# Mutations in a minibinder against a PepSY domain-containing protein

We begin with a minibinder of 91 residues in three helices, modelled against a PepSY domain-containing protein from Actinomycetes. All structures and binding effects here are computed, not measured.

Target sequence: MSAAIKTVALACATIAWLTGCGADSGDSTATSSSATTSKPHSNWTRPAAPPDPQTLLHAGSVAVAAVPNGTLTLIRSQETGSWRVLVATNDGTNQSMDVSDDGVTLMVGPTPANQSDSDKAQTRARVQAAKVDYRAAAEKILATIAGASISELSLGDSNGTTAWQAVAWDSYIVEHRVTIDAVSGVVIANKQV

Starting design: SEEEEDMFSVMEEMTEYLEWRLDKIYKAAVKDGDAERLKKRAKQIIDQLEAFLRKEYGDVEGAEEYIEEFREYLEELAQEYLEMVIEELNQ

The first two helices lie across two parts of the target. At one, binder V10, E13, M14, Y17, L49 and F52 gather around target loop residue W44. At the other, binder W20, R21 and K24 meet target I173, while binder I25, A28, D32 and R37 meet target Y172. Binder R41 hydrogen bonds to the backbone of both these target residues. The third helix rests near the target's N-terminus.

1. We try Y73A with E76K, and predicted binding is essentially unchanged. Both sit in helix 3. Binder Y73 rests against target A11, whereas alanine only grazes target V8 and C12, and position 76 makes no lasting contact with either charge. Helix 1 picks up contacts with target A9, A13 and A16, which may offset the missing ring. The start remains our working design.

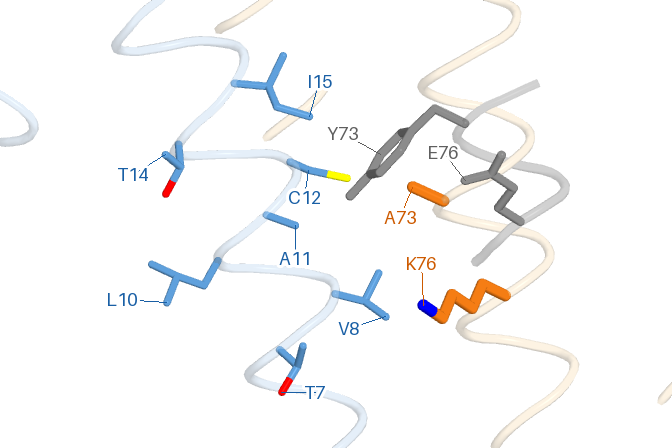
Binder mutations Y73A and E76K near target T7, V8, L10, A11, C12, T14 and I15, with old side chains gray, new ones orange and target residues blue. Dashes in these pictures mark polar contacts in a single prediction; the text counts only contacts that most of the models share.

2. Next come F8Y in helix 1 and L77F in helix 3, and the calculation has no real preference. Neither position holds on to the target, before or after. The binder shifts, its S9 gaining a hydrogen bond to target H41 as its V10 leaves target S42. We keep neither mutation.

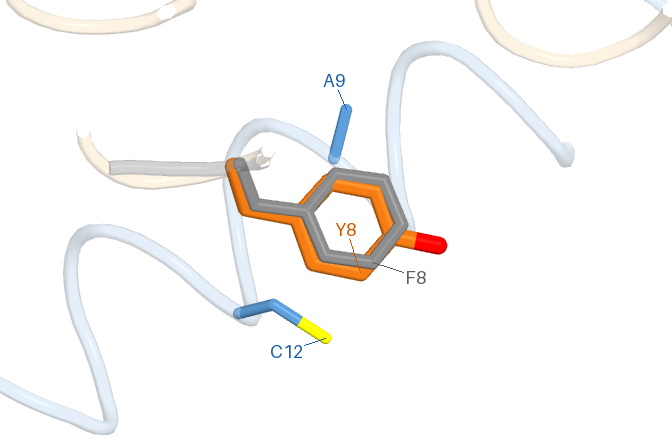
Binder F8Y near target A9 and C12, with the old binder overlaid on the new pose.

3. Pairing I25F in helix 1 with R41F in helix 2 gives a variant that is about level by the score. Binder F25 meets target Y172 as isoleucine does. Binder F41 gives up arginine's backbone hydrogen bonds but lies against target Y172 and V174, and in the shifted pose binder R21 and A29 gain hydrogen bonds to Y172. These contacts may compensate for the loss. The working design stays as it is.

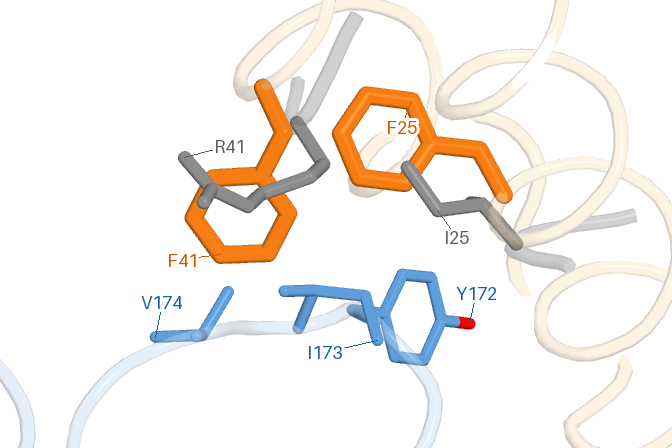
Binder R41F and I25F beside target Y172, I173 and V174.

4. With R41G and L77F, the design is predicted to bind worse. It cannot be placed reliably, so we have no new contacts to read. Glycine removes the side chain that reaches target Y172, I173 and V174. Since L77F is tolerated in variant 2, R41G is the likelier cause. We set both aside.

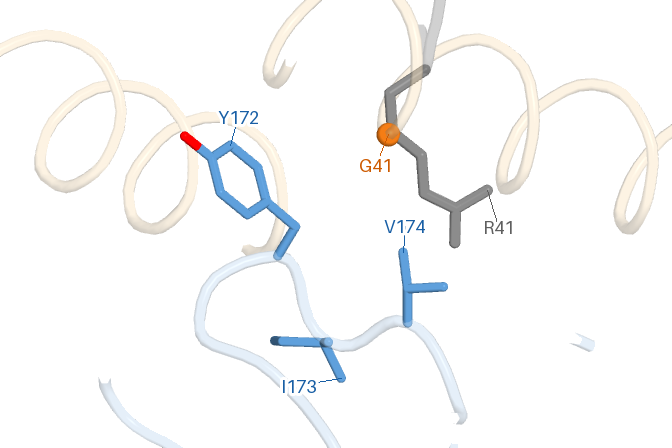
Binder R41G beside target Y172, I173 and V174.

5. Now we make E4L and L38F, and the modelled interface improves. Position 4, early in helix 1, has no stable target contact in either form. In helix 2, F38 brushes target Y172, where leucine has no lasting contact. The pose shifts, and binder R21 gains a hydrogen bond to the backbone of Y172. The larger ring may adjust how the helices sit, but we cannot separate the two mutations. Both enter the working design.

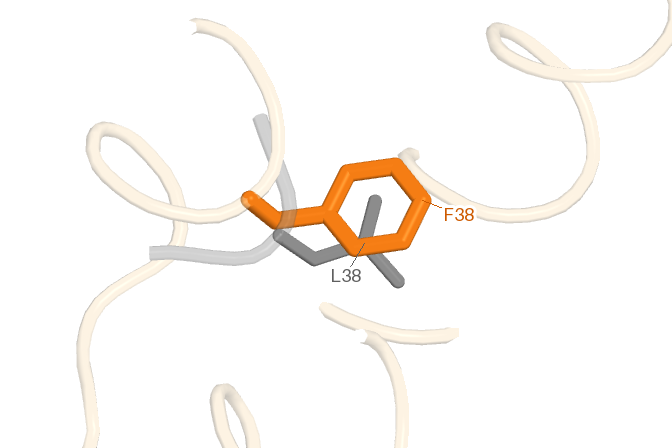
Binder L38F, with no target residue near enough to be drawn.

6. M14K and W20M, both in helix 1, are together strongly disfavored by the calculation. No dependable pose emerges. In the working design, binder M14 lies against target W44, and binder W20 against target A49 and I173. Lysine would bring a charge into a largely nonpolar cluster, and methionine lacks tryptophan's broad, flat face. Either could be responsible, and we keep neither.

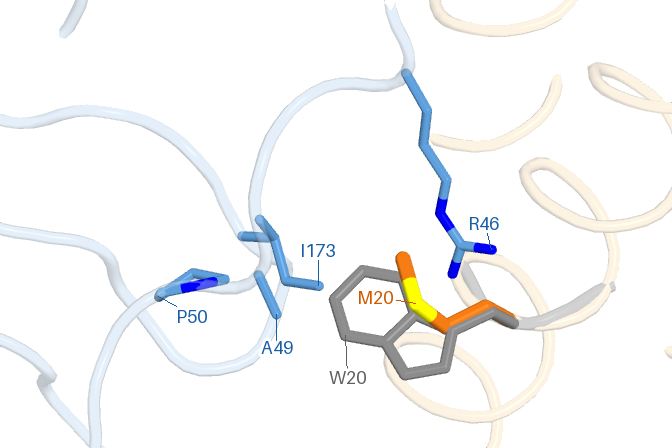
Binder W20M near target R46, A49, P50 and I173, with the variant overlaid on the earlier design's pose.

7. Also in helix 1, D6E with K24V is predicted to strengthen binding. Position 6 trades glancing contacts with target P40, H41 and S42 for one with N43. Position 24 stays against target I173, where a compact, nonpolar valine plausibly suits better than lysine. As the pose shifts, binder M84 reaches target A4, and binder R21 loses its hydrogen bond to the I173 backbone. We carry both mutations forward without knowing each one's share.

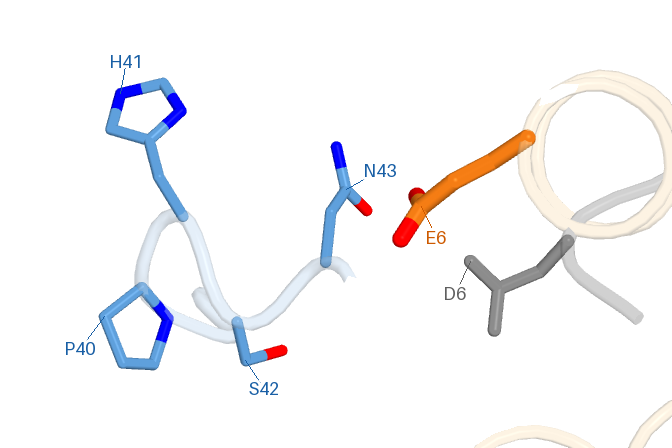
Binder D6E beside target P40, H41, S42 and N43.

8. We combine Y17D in helix 1 with R37G in helix 2, and the result is far inferior by the score. The model finds no trustworthy placement. Binder Y17 normally spans target W44, R46 and P47, a surface that a short, charged aspartate is unlikely to cover. Binder R37 lies against target Y172 and forms a salt bridge with target D170, which glycine cannot do. Either loss could matter, so both residues stay.

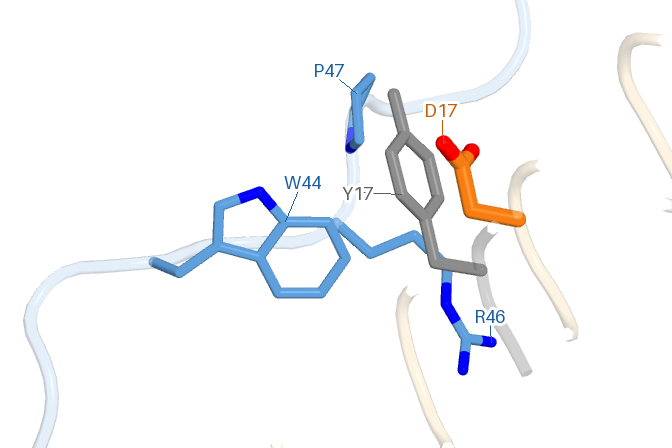
Binder Y17D beside target W44, R46 and P47.

9. R21A, alone in helix 1, is predicted to bind better. Arginine contacts target I173 and hydrogen bonds to the backbone of target Y172, while alanine only skims I173. The binder resettles, however: its W20 gains target P50 and its I25 gains I173, while its M84 leaves target A4. Removing a long, charged side chain may let its nonpolar neighbors fit more closely, outweighing the lost hydrogen bond. R21A joins the working design.

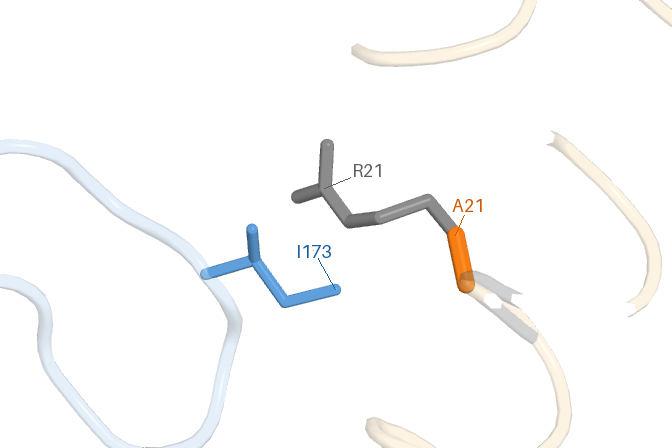
Binder R21A beside target I173, with the old binder overlaid on the new pose.

10. With E5A, predicted binding stays about where it is. Neither glutamate nor alanine at this early helix 1 position engages the target consistently, so the charge appears to matter little. We retain E5.

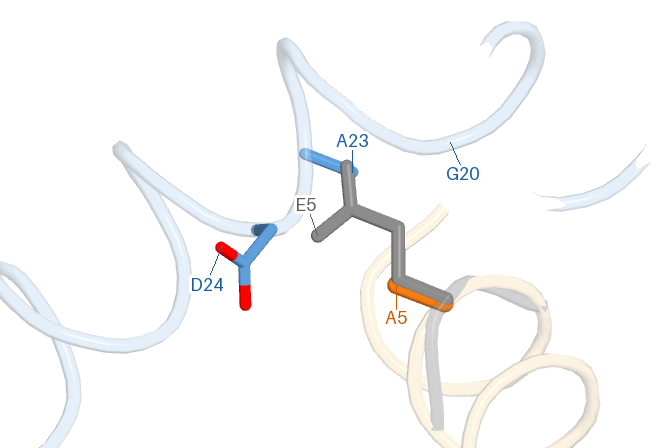
Binder E5A near target G20, A23 and D24, with the old binder overlaid on the new pose.

11. The calculation neither favors nor disfavors I25V. Although the pose moves, valine keeps isoleucine's contacts with target Y172 and I173. A slightly smaller branched side chain seems sufficient at this point on helix 1, but it offers no advantage, and I25 stays.

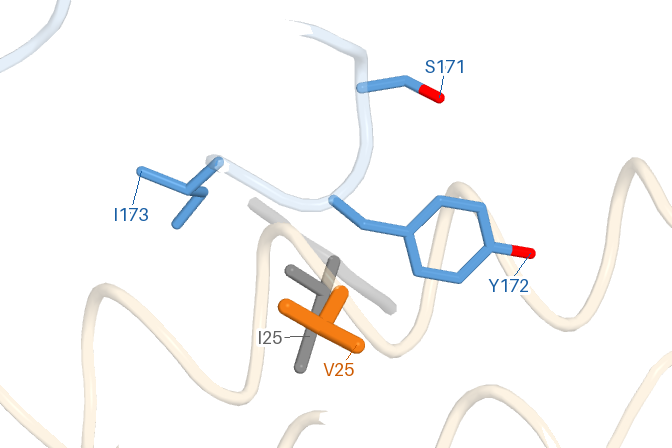
Binder I25V beside target S171, Y172 and I173.

12. E6D with E76L comes out roughly equal by the score. In the current working design, binder E6 hydrogen bonds to target N43; the shorter aspartate instead rests against target H41 in a shifted pose. Position 76 still has no regular partner on the target. This hints that K24V matters more than D6E in variant 7, though the background has changed. We adopt neither mutation.

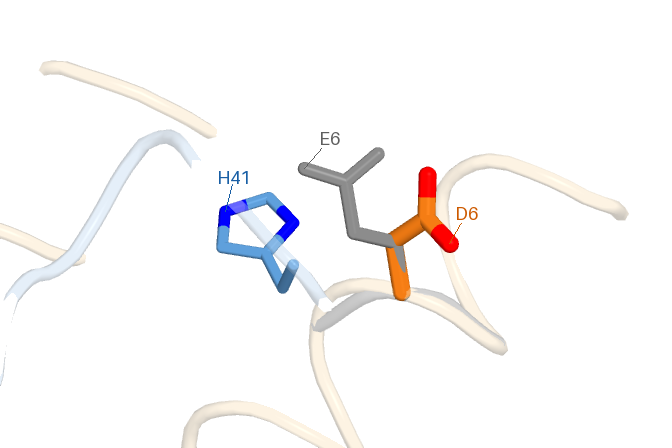
Binder E6D beside target H41, with the old binder overlaid on the new pose.

13. We try F8I, and the modelled interface is about as good as before. The pose shifts and isoleucine meets target L18, whereas phenylalanine has no persistent contact. An extra nonpolar contact away from the main site is apparently not enough to help, so we keep F8.

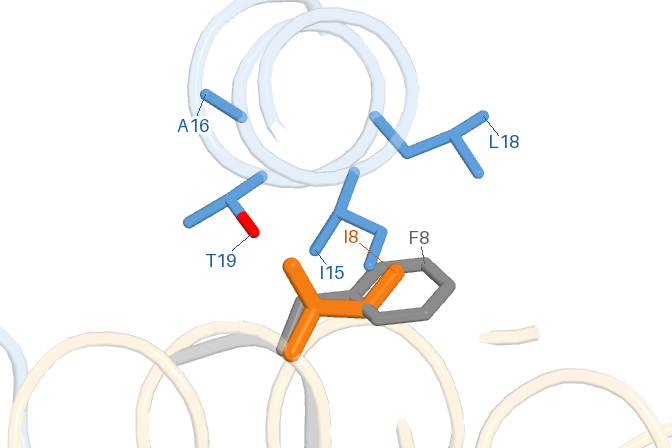
Binder F8I near target I15, A16, L18 and T19, with the old binder overlaid on the new pose.

14. With Y17I and Y66L, the modelled interface deteriorates sharply. Isoleucine at 17 still touches target W44 but loses target R46 and P47. In the shifted pose binder W20 picks up P47, but binder E6 and E13 lose their hydrogen bonds to target N43 and S42. Position 66, in helix 3, has no sustained target contact either way. Together with variant 8, this points to the ring of Y17, although Y66L could affect the binder's own fold. Both tyrosines stay.

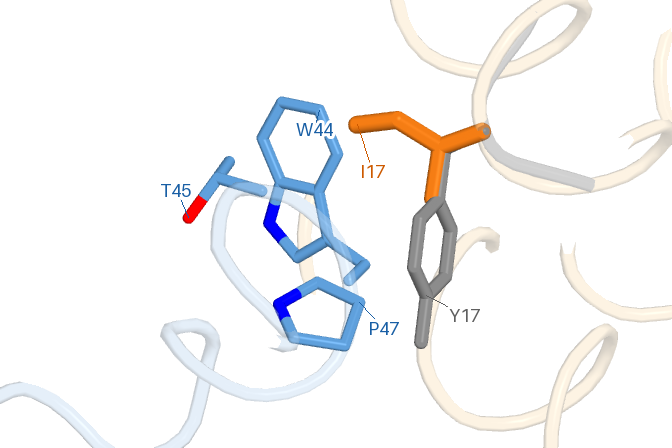
Binder Y17I near target W44, T45 and P47, with the old binder overlaid on the new pose.

15. R41E on its own is predicted to weaken binding greatly. The variant has no reliable pose. Arginine lies against target Y172 and V174 and hydrogen bonds to the backbone of Y172 and I173. Losing those bonds is probably not the whole explanation, because phenylalanine is tolerated in variant 3. More likely, glutamate also covers less surface and brings a negative charge near backbone carbonyls and target D170. We keep R41.

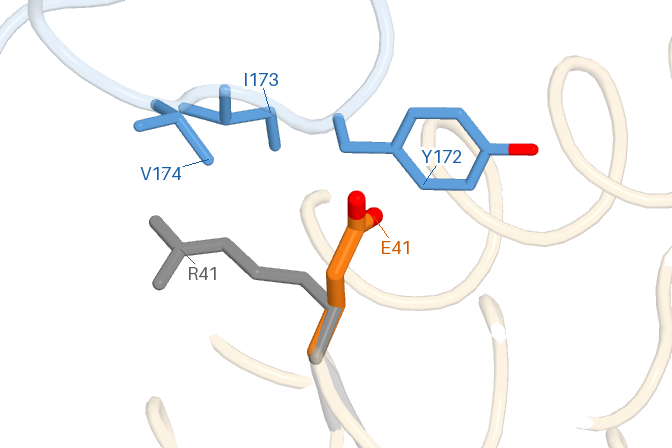
Binder R41E near target Y172, I173 and V174, with the variant overlaid on the earlier design's pose.

The best design overall is variant 9, carrying E4L, D6E, R21A, K24V and L38F. It is predicted to bind far better than the start, and its interface is modelled with confidence.

Final design: SEELEEMFSVMEEMTEYLEWALDVIYKAAVKDGDAERFKKRAKQIIDQLEAFLRKEYGDVEGAEEYIEEFREYLEELAQEYLEMVIEELNQ

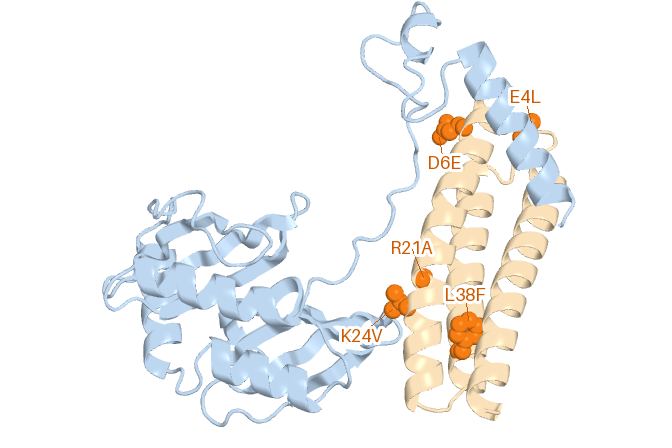
The whole final complex, with the target pale blue, the binder pale orange and side chains that differ from the start as orange spheres.

So what does this target want? Around target W44, the predictions favor a largely nonpolar cradle of binder V10, M14, L49 and F52, with an aromatic Y17 reaching on to target R46 and P47. At the rim, binder E6, E13 and E56 hydrogen bond to target S42 or N43, though the bond from E6 appears dispensable.

Around target Y172 and I173, they favor a broad W20 linking I173 to target A49 and P50, a small residue at binder 21, and nonpolar side chains at 24 and 25. Binder A28, A29, D32 and R37 surround Y172. Binder position 41 appears to need a large side chain that covers target V174: arginine, or phenylalanine when paired with I25F. Binder positions 5, 8, 73, 76 and 77 tolerate the substitutions tried.

The clearest thing to avoid is glutamate at 41. With less certainty, because the mutations come in pairs, the predictions also disfavor glycine at 37 or 41, lysine at 14, and losing the aromatic ring at 17 or 20.